The target is an aminotransferase class III-fold pyridoxal phosphate-dependent enzyme from Hyphomicrobiales.

Target sequence: MKSLEKLFSRRLLAIAQKHPSVQRVAGQGLHWTVELHGPDWRSWRADTTEDPIASRVATRALEAGAVIGTSGEQVSLFLAPPLVISDREADQLLDALDHGLDIADEEHR

Starting minibinder sequence: GRIDLPFIRDDDSIRVDFFADNLVDAVERIKQLFQQLFRLDDPDDVILSGFVIDRDDDGDYRVDLHFILSDGRTPFYAVVTLDKDGRASVFLYN

Predicted starting complex, target first:
């Protein structure tokens, strides 16, 4: 448990600073929220052609093999892996998040 | 009695300014500070269990840090700021 907490804390500190689309990261242990910011992202409507930004990031992470939740307002991502996750699986989850956030970075301007 | 941290009492804060390359570096330096202040043998005895990072419009960071000791008993908290030039300040509180 302690080694996983260290892994998530360290990786998420680096991810938060790497990605300009990330406005806030909050959490502890294995449960984390990543809040994005960008133009009109909180104003997304169901009648737009493009899926909301958080869903598109989560879809990209799923393509890399990781399941990441999204918020109702569609600008936040949630990490809630099972407590028995291995270090390798934790790194894979965080790598997938890191990769998925590149989509948001390109559009956050 | 004494405060939850050995030298923070009466809601007074301790502020330390330092240089850090990034947030990960800043946190490692804060762990070293706590290791020294608590007279711990190993900086890995200070565990960052959680945090809240906020980036402002200028790209500067404010991070509420949640630490525990490796024995899992005592949480303690700090707030760190880090600007784009690497100037950091940590504020210790209970």
């Amino acid at each position: 448990m302690k080694s996983l907490e260290k892994l998530f804390s360290r990786r998420l500190l680096a991810i938060a600073q790497k990605h300009p689309s990330v406005q806030r990261v909050a959490g502890q242990g294995l449960h984390w929220t990543v809040e994005l910011h960008g133009p009109d992202w909180r104003s997304w409507r169901a009648d737009t052609t493009e899926d909301p930004i958080a869903s598109r990031v989560a879809t990209r992470a799923l393509e890399a093999g990781a399941v990441i939740g999204t918020s109702g307002e569609q600008v936040s991502l949630f990490l809630a892996p099972p407590l028995v996750i291995s270090d390798r699986e934790a790194d894979q989850l965080l790598d997938a998040l890191d990769h998925g956030l590149d989509i948001a970075d390109e559009e956050h301007r | 009695g004494r405060i939850d941290l050995p030298f923070i009492r009466d809601d007074d804060s301790i502020r330390v300014d330092f240089f850090a390359d990034n947030l990960v570096d800043a946190v490692e330096r804060i762990k070293q500070l706590f290791q020294q202040l608590f007279r711990l043998d190993d900086p890995d005895d200070v565990i960052l269990s959680g945090f809240v990072i906020d980036r402002d419009d200028d790209g500067d960071y404010r991070v509420d840090l949640h630490f525990i000791l490796s024995d899992g008993r005592t949480p303690f908290y700090a707030v760190v700021t880090l600007d784009k030039d690497g100037r950091a300040s940590v504020f210790l509180y209970n």

All structures and binding effects described here are computed, not measured.

Judged against the parent sequence (the best binder so far, initially the starting one), the Asp44His + Phe51Arg mutant's predicted hold on the target is much looser. Binder Phe51, on the second strand, lies against target Ser9, Leu12, Leu13, Val25 and Trp32 and forms a backbone hydrogen bond with Gly27, whereas loop residue Asp44 only grazes target Lys6. The mutant has no reliable docked structure. A charged arginine probably suits the largely nonpolar site poorly.

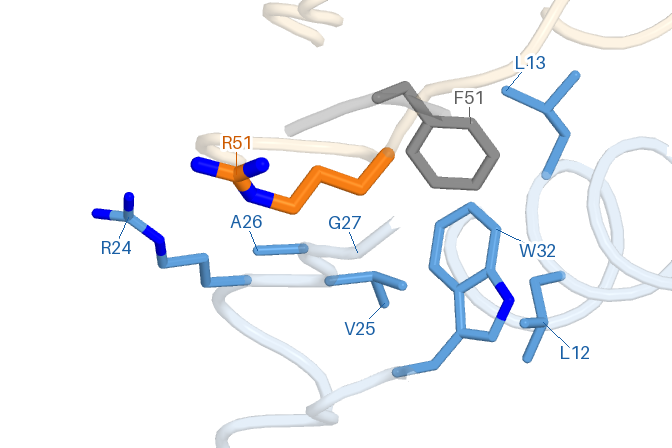
Phe51Arg overlaid on the parent pose near target Leu13, Val25 and Trp32, with the old side chain gray, the new one orange and target residues blue. Dashes in these pictures mark polar contacts in a single prediction; a bond that most other predictions lack is treated as absent in the text.

Once Leu23Gln + Asp44Pro is introduced, the binder is predicted to be much weaker. Leu23, in the binder's first helix, rests on target Gln17 and hydrogen-bonds to it through its backbone. Glutamine touches target Leu13 instead, and Pro44 makes no lasting contact. The salt bridge from binder Glu28 to target Arg10 and the backbone bond from binder Arg55 to target Gln23 also disappear, suggesting a disturbance across the interface.

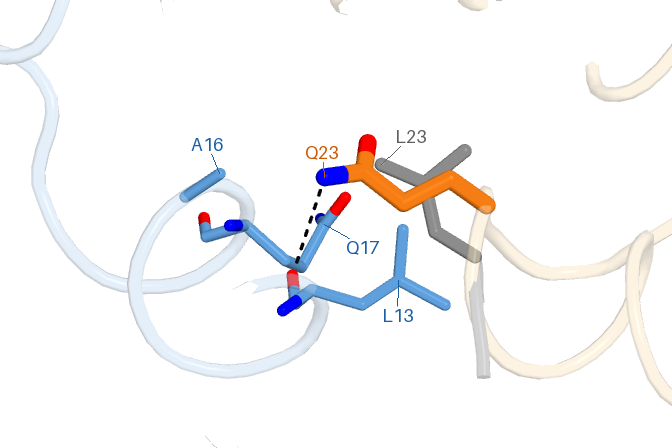
Leu23Gln with target Leu13, Ala16 and Gln17.

With Leu23Lys + Asp54Glu, the modelled complex seems more loosely bound. Lys23 keeps the contacts with target Gln17, adds a hydrogen bond to it and reaches Ala16, while Glu54 preserves the second strand's salt bridge to target Arg24. The cost may lie elsewhere, since binder Val24, Glu28 and Ile47 lose target Ala14, Arg10 and Lys2, respectively.

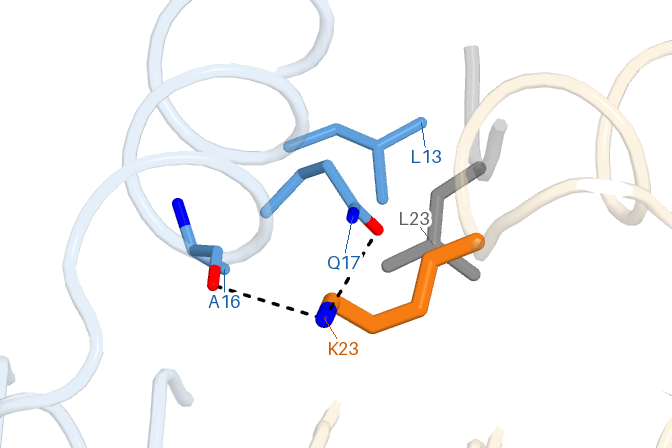
Leu23Lys with target Leu13, Ala16 and Gln17.

Val27Ile + Phe51Tyr yields a binder predicted to grip the target about as firmly as the parent sequence, which is retained. Binder helix residue 27 touches target Leu13 in both forms. Tyr51 keeps most of the phenylalanine's packing and hydrogen-bonds to the backbone of target Ser9 and Leu13. Those bonds may offset lost contacts with target Lys2, Arg10, Leu12 and Ala14.

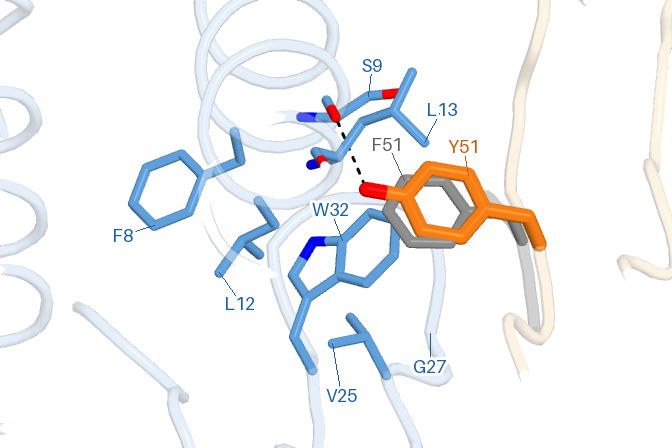
Phe51Tyr with target Ser9, Leu13, Val25 and Trp32.

Relative to the parent sequence, the computed hold of Leu48Ala + Arg55Ile is far looser. Binder Leu48, on the second strand, contacts target Ser9 through packing and a backbone hydrogen bond. Farther along, Arg55 bonds to the backbone of target Ala16 and His19 and lies against Pro20. No dependable pose emerges for the mutant. Alanine offers less surface and isoleucine has no side-chain hydrogen-bond donors, so either could be responsible.

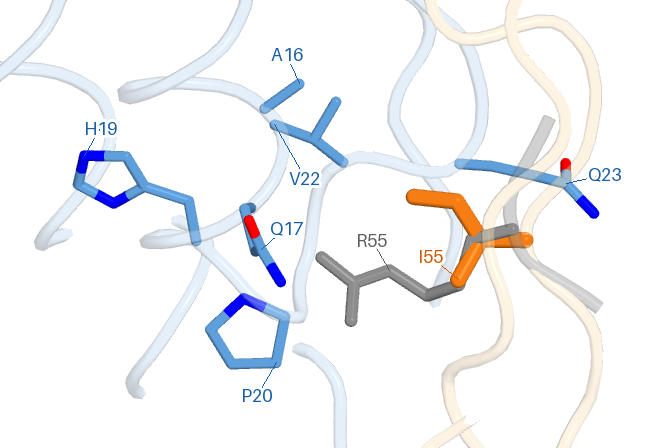
Arg55Ile overlaid on the parent pose near target Ala16, His19 and Pro20.

Introducing Val27Ile + Arg55Thr makes the binder much weaker in the prediction. Ile27 still meets target Leu13, but Thr55 keeps only the backbone pairing with target Gln23, losing Ala16, His19 and Pro20. Because Val27Ile is tolerated alongside Phe51Tyr, the likelier cause is threonine, which is too short to reach where the target's helix runs into a loop.

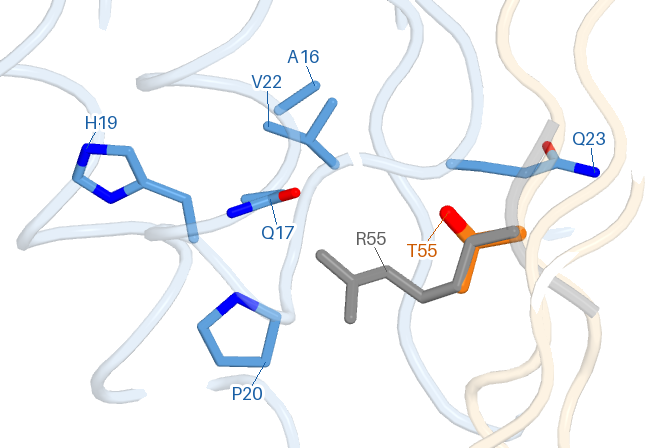
Arg55Thr with target Ala16, His19, Pro20 and Gln23.

With Asn22Gln + Tyr61Arg, the complex is expected to be about as tightly bound, and the parent sequence stands. Binder loop residue 22 only brushes target Gln17 in either form, and Arg61, on the third strand, gives up the tyrosine's packing against that residue. The binder repositions, gaining backbone bonds to target Val25 and Gly27 while losing one to Ser9. These changes may roughly cancel.

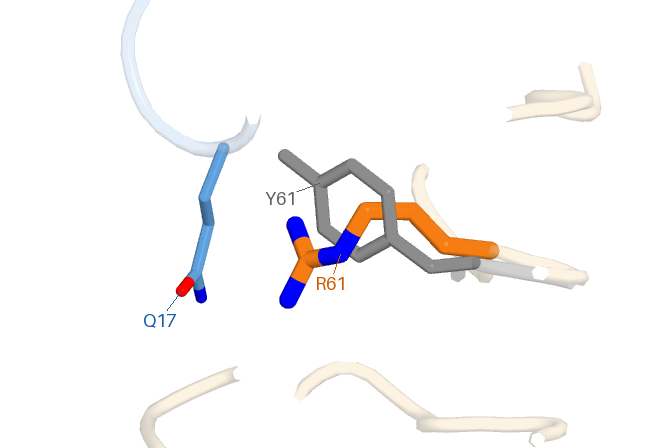
Tyr61Arg near target Gln17, with the old binder overlaid on the new pose.

Leu23Phe + Phe51Leu gives a binder predicted to grip much less firmly than the parent sequence. No trustworthy pose is available to show the new contacts. Phenylalanine may crowd target Gln17, or the smaller, branched leucine may fit poorly among target Leu13, Val25 and Trp32.

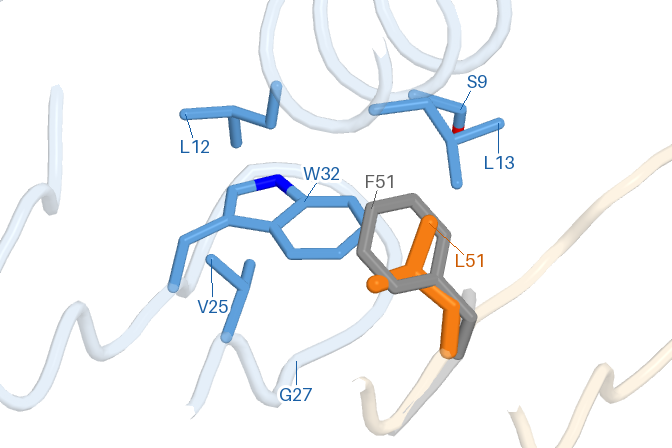
Phe51Leu with target Leu13, Val25 and Trp32.

Judged against the parent sequence, the Leu48Asn + Tyr61His mutant's modelled hold is looser. Asn48 keeps the backbone bond to target Ser9 but no longer packs against it, while His61 rests on target Gln17 as tyrosine does. Binder Ile53 also parts from target Leu13. Reduced packing along the target's helix is a possible cause.

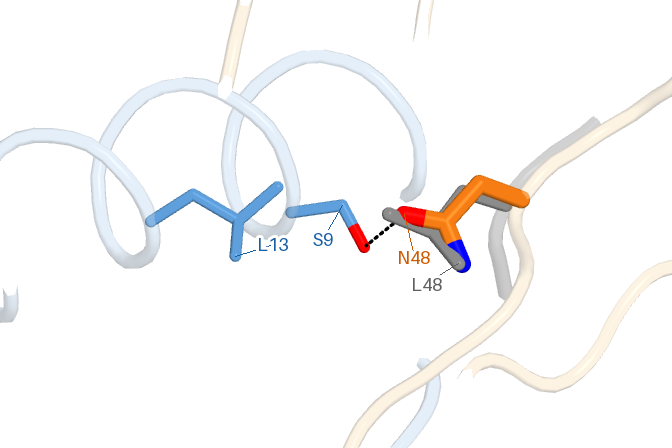
Leu48Asn with target Ser9 and Leu13.

Once Ile53Val is introduced, the binder is predicted to be tighter, and this mutant becomes the parent sequence. Valine, a branched residue well suited to strands, keeps the backbone pairing with target Val25. It loses the isoleucine's contact with target Leu13, however, and the salt bridge from binder Glu28 to target Arg10 opens. The contacts do not explain the gain.

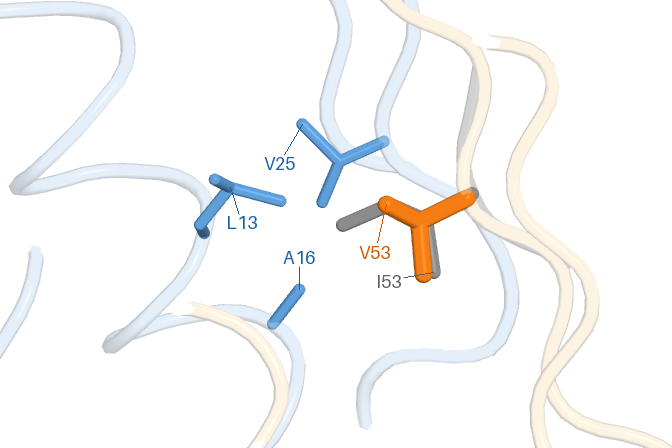
Ile53Val with target Leu13, Ala16 and Val25.

With Gly50Tyr + Phe51His, the computed complex seems far more loosely bound. Tyr50 leans on target Gly27 and Gln28, which glycine hardly reaches. His51 hydrogen-bonds to target Ser9 but loses Leu12 and Val25. Although the salt bridge to target Arg10 returns, binder Leu48 and Ser49 detach from target Ser9 and Gly29. Crowding at position 50 and added polarity at 51 could both contribute.

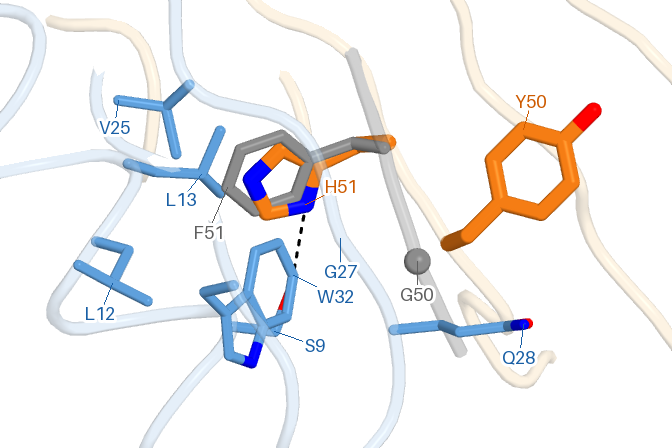
Gly50Tyr + Phe51His with target Ser9, Leu13, Gly27, Gln28 and Trp32.

Leu48Tyr + Gly50Ser yields a binder expected to grip much less firmly than the parent sequence. Tyr48 loses target Ser9 and finds no stable partner, while Ser50 touches target Gln28. The backbone bond between binder Ser49 and target Gly29 again breaks. Both mutants that replace Gly50 lose this bond, suggesting little room for a side chain there, though neither isolates the edit.

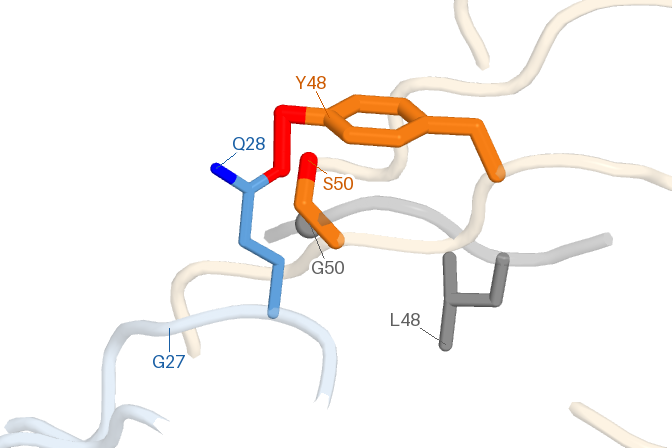
Leu48Tyr + Gly50Ser near target Gly27 and Gln28, with the old binder overlaid on the new pose.

Compared with the parent sequence, the Tyr61Lys mutant's predicted hold is looser. In the current parent, Tyr61 lies against target Gln17 and hydrogen-bonds to its backbone, whereas lysine scarcely touches it. The binder shifts, gaining contacts with target Lys6 and Arg10, but binder Leu23 no longer packs against Gln17 and binder Leu48 leaves target Ser9. A ring appears useful here, although the earlier Arg61 mutant shows that its loss can be tolerated in another setting.

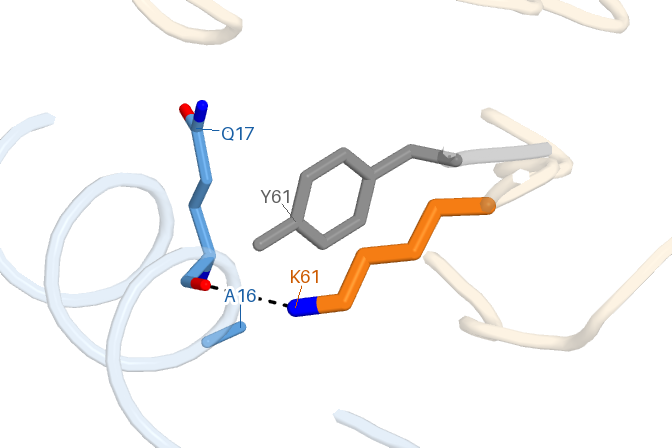
Tyr61Lys near target Ala16 and Gln17, with the old binder overlaid on the new pose.

Once Phe51Met + Tyr61His is introduced, the modelled binder becomes tighter, and both edits enter the parent sequence. Flexible, nonpolar Met51 keeps target Ser9, Leu13, Trp32 and the Gly27 backbone bond, while releasing Leu12 and Val25. His61 stays against target Gln17 and bonds to the backbone of Ala16. Binder Arg55 engages target Gln23 further and binder Val63 reaches Leu13, perhaps outweighing the lost contacts of binder Leu48 and Ser49. Tyr61His also occurs in an earlier mutant predicted to be weaker, and neither edit can be credited alone.

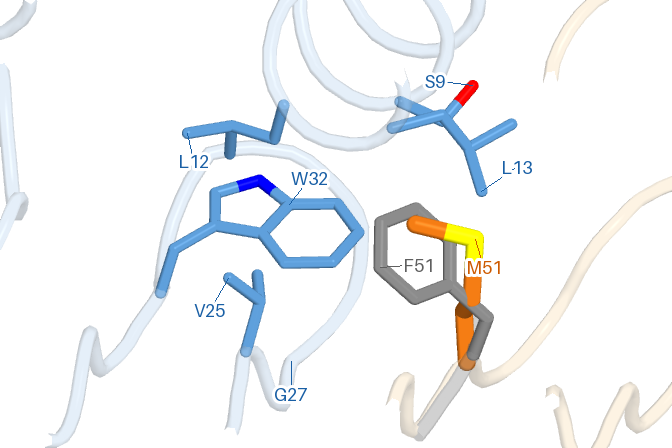
Phe51Met with target Ser9, Leu13, Val25 and Trp32.

With Leu23Met + Arg55His, the predicted complex seems more loosely bound. Met23 touches target Leu13 and Gln17 but lacks the backbone bond to Gln17. His55 still bonds to the backbone of target Ala16, His19 and Val22, yet loses Gln23. The binder also moves, and its Met51 no longer pairs with target Gly27. Weaker strand pairing may outweigh new contacts with target Lys2 and Lys6.

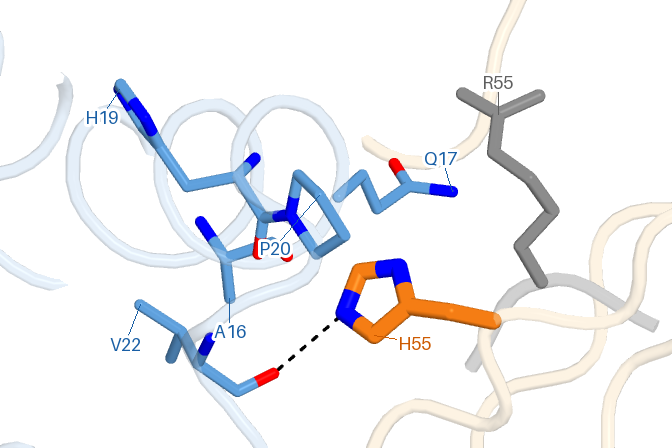
Arg55His with target Ala16, His19, Pro20 and Val22, with the old binder overlaid on the new pose.

Val27Ser + Glu28Arg produces a binder computed to grip less firmly than the parent sequence. Small, polar Ser27 largely withdraws from target Leu13. Arg28 cannot form the salt bridge that Glu28 makes with target Arg10 in this parent, and binder Lys31 now approaches the like-charged target Lys6. Lost nonpolar contact and charge repulsion are both plausible causes.

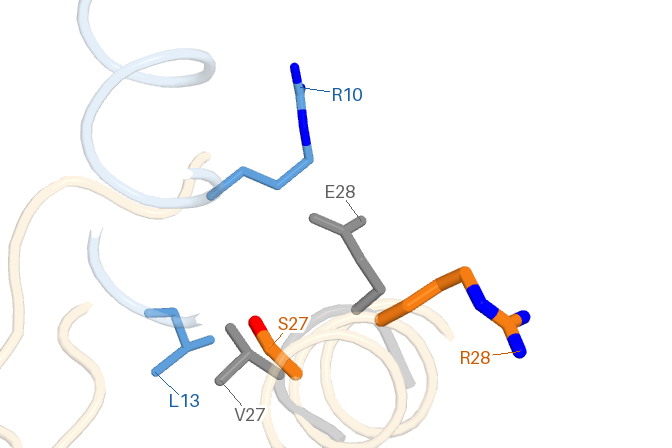
Val27Ser + Glu28Arg with target Arg10 and Leu13.

Judged against the parent sequence, the Asn22Thr + Glu28Asp mutant's predicted hold is firmer, and both edits are carried forward. Thr22, like asparagine, only skims target Gln17, and Asp28 maintains the salt bridge to target Arg10. The shorter acid might hold that bridge with less flexibility, or threonine might stabilize the start of the binder's helix, but the unchanged contacts leave the gain unexplained.

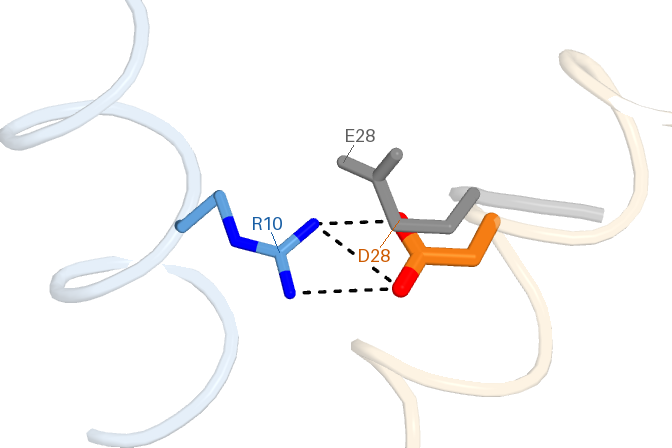
Glu28Asp with target Arg10.

Once Leu23Pro + Leu48Met is introduced, the binder is expected to be much weaker. Pro23 trades target Gln17 for Leu13, and proline has no backbone NH to donate a hydrogen bond. Its helix neighbors Val24 and Val27 both lose target Leu13. Position 48 makes only marginal contact before and after, so an unseated binder helix is the more likely explanation.

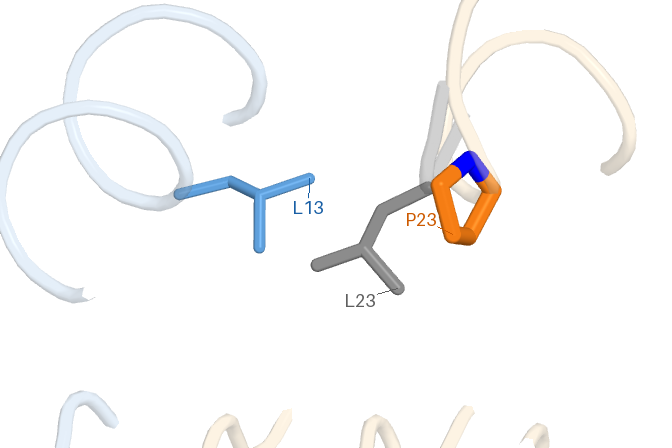
Leu23Pro near target Leu13, with the old binder overlaid on the new pose.

The best design carries Asn22Thr + Glu28Asp + Phe51Met + Ile53Val + Tyr61His. It has a confidently modelled interface and is predicted to bind far better than the starting binder.

Final sequence: GRIDLPFIRDDDSIRVDFFADTLVDAVDRIKQLFQQLFRLDDPDDVILSGMVVDRDDDGDHRVDLHFILSDGRTPFYAVVTLDKDGRASVFLYN

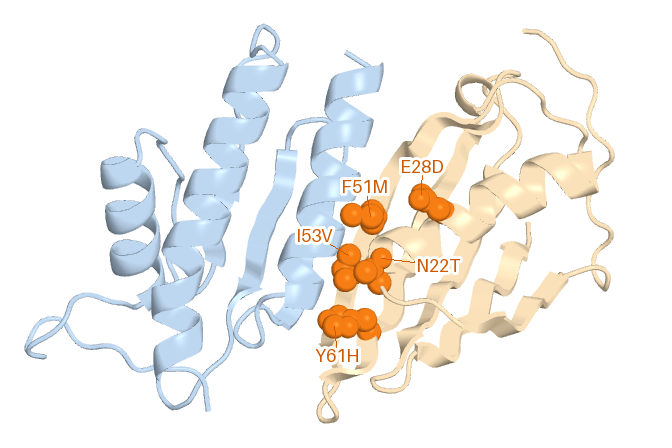
The final complex, with the target pale blue, the binder pale orange and side chains that differ from the start as orange spheres.

The predictions favor a binder that pairs a strand with the target's exposed strand while covering the adjacent helix. Binder positions 51, 53 and 55 supply backbone bonds to target Gly27, Val25 and Gln23. Position 51 suits methionine, phenylalanine or tyrosine against target Leu13 and Trp32, and position 53 favors valine over isoleucine. Arginine at 55 reaches the backbone around target Ala16 to Val22, and histidine or tyrosine at 61 covers target Gln17. On the binder's helix, the preferred arrangement is leucine at 23 against target Gln17, with nonpolar residues at 24 and 27 over target Leu13. Acidic residues at binder positions 28, 44 and 54 complement target Arg10, Lys6 and Arg24.

The predictions disfavor replacing binder Leu23, Gly50 or Arg55, and placing arginine, histidine or leucine at 51, lysine at 61, or serine at 27 together with arginine at 28. Most of these preferences come from paired edits, so only the effects of Ile53Val and Tyr61Lys can be assigned to a single residue.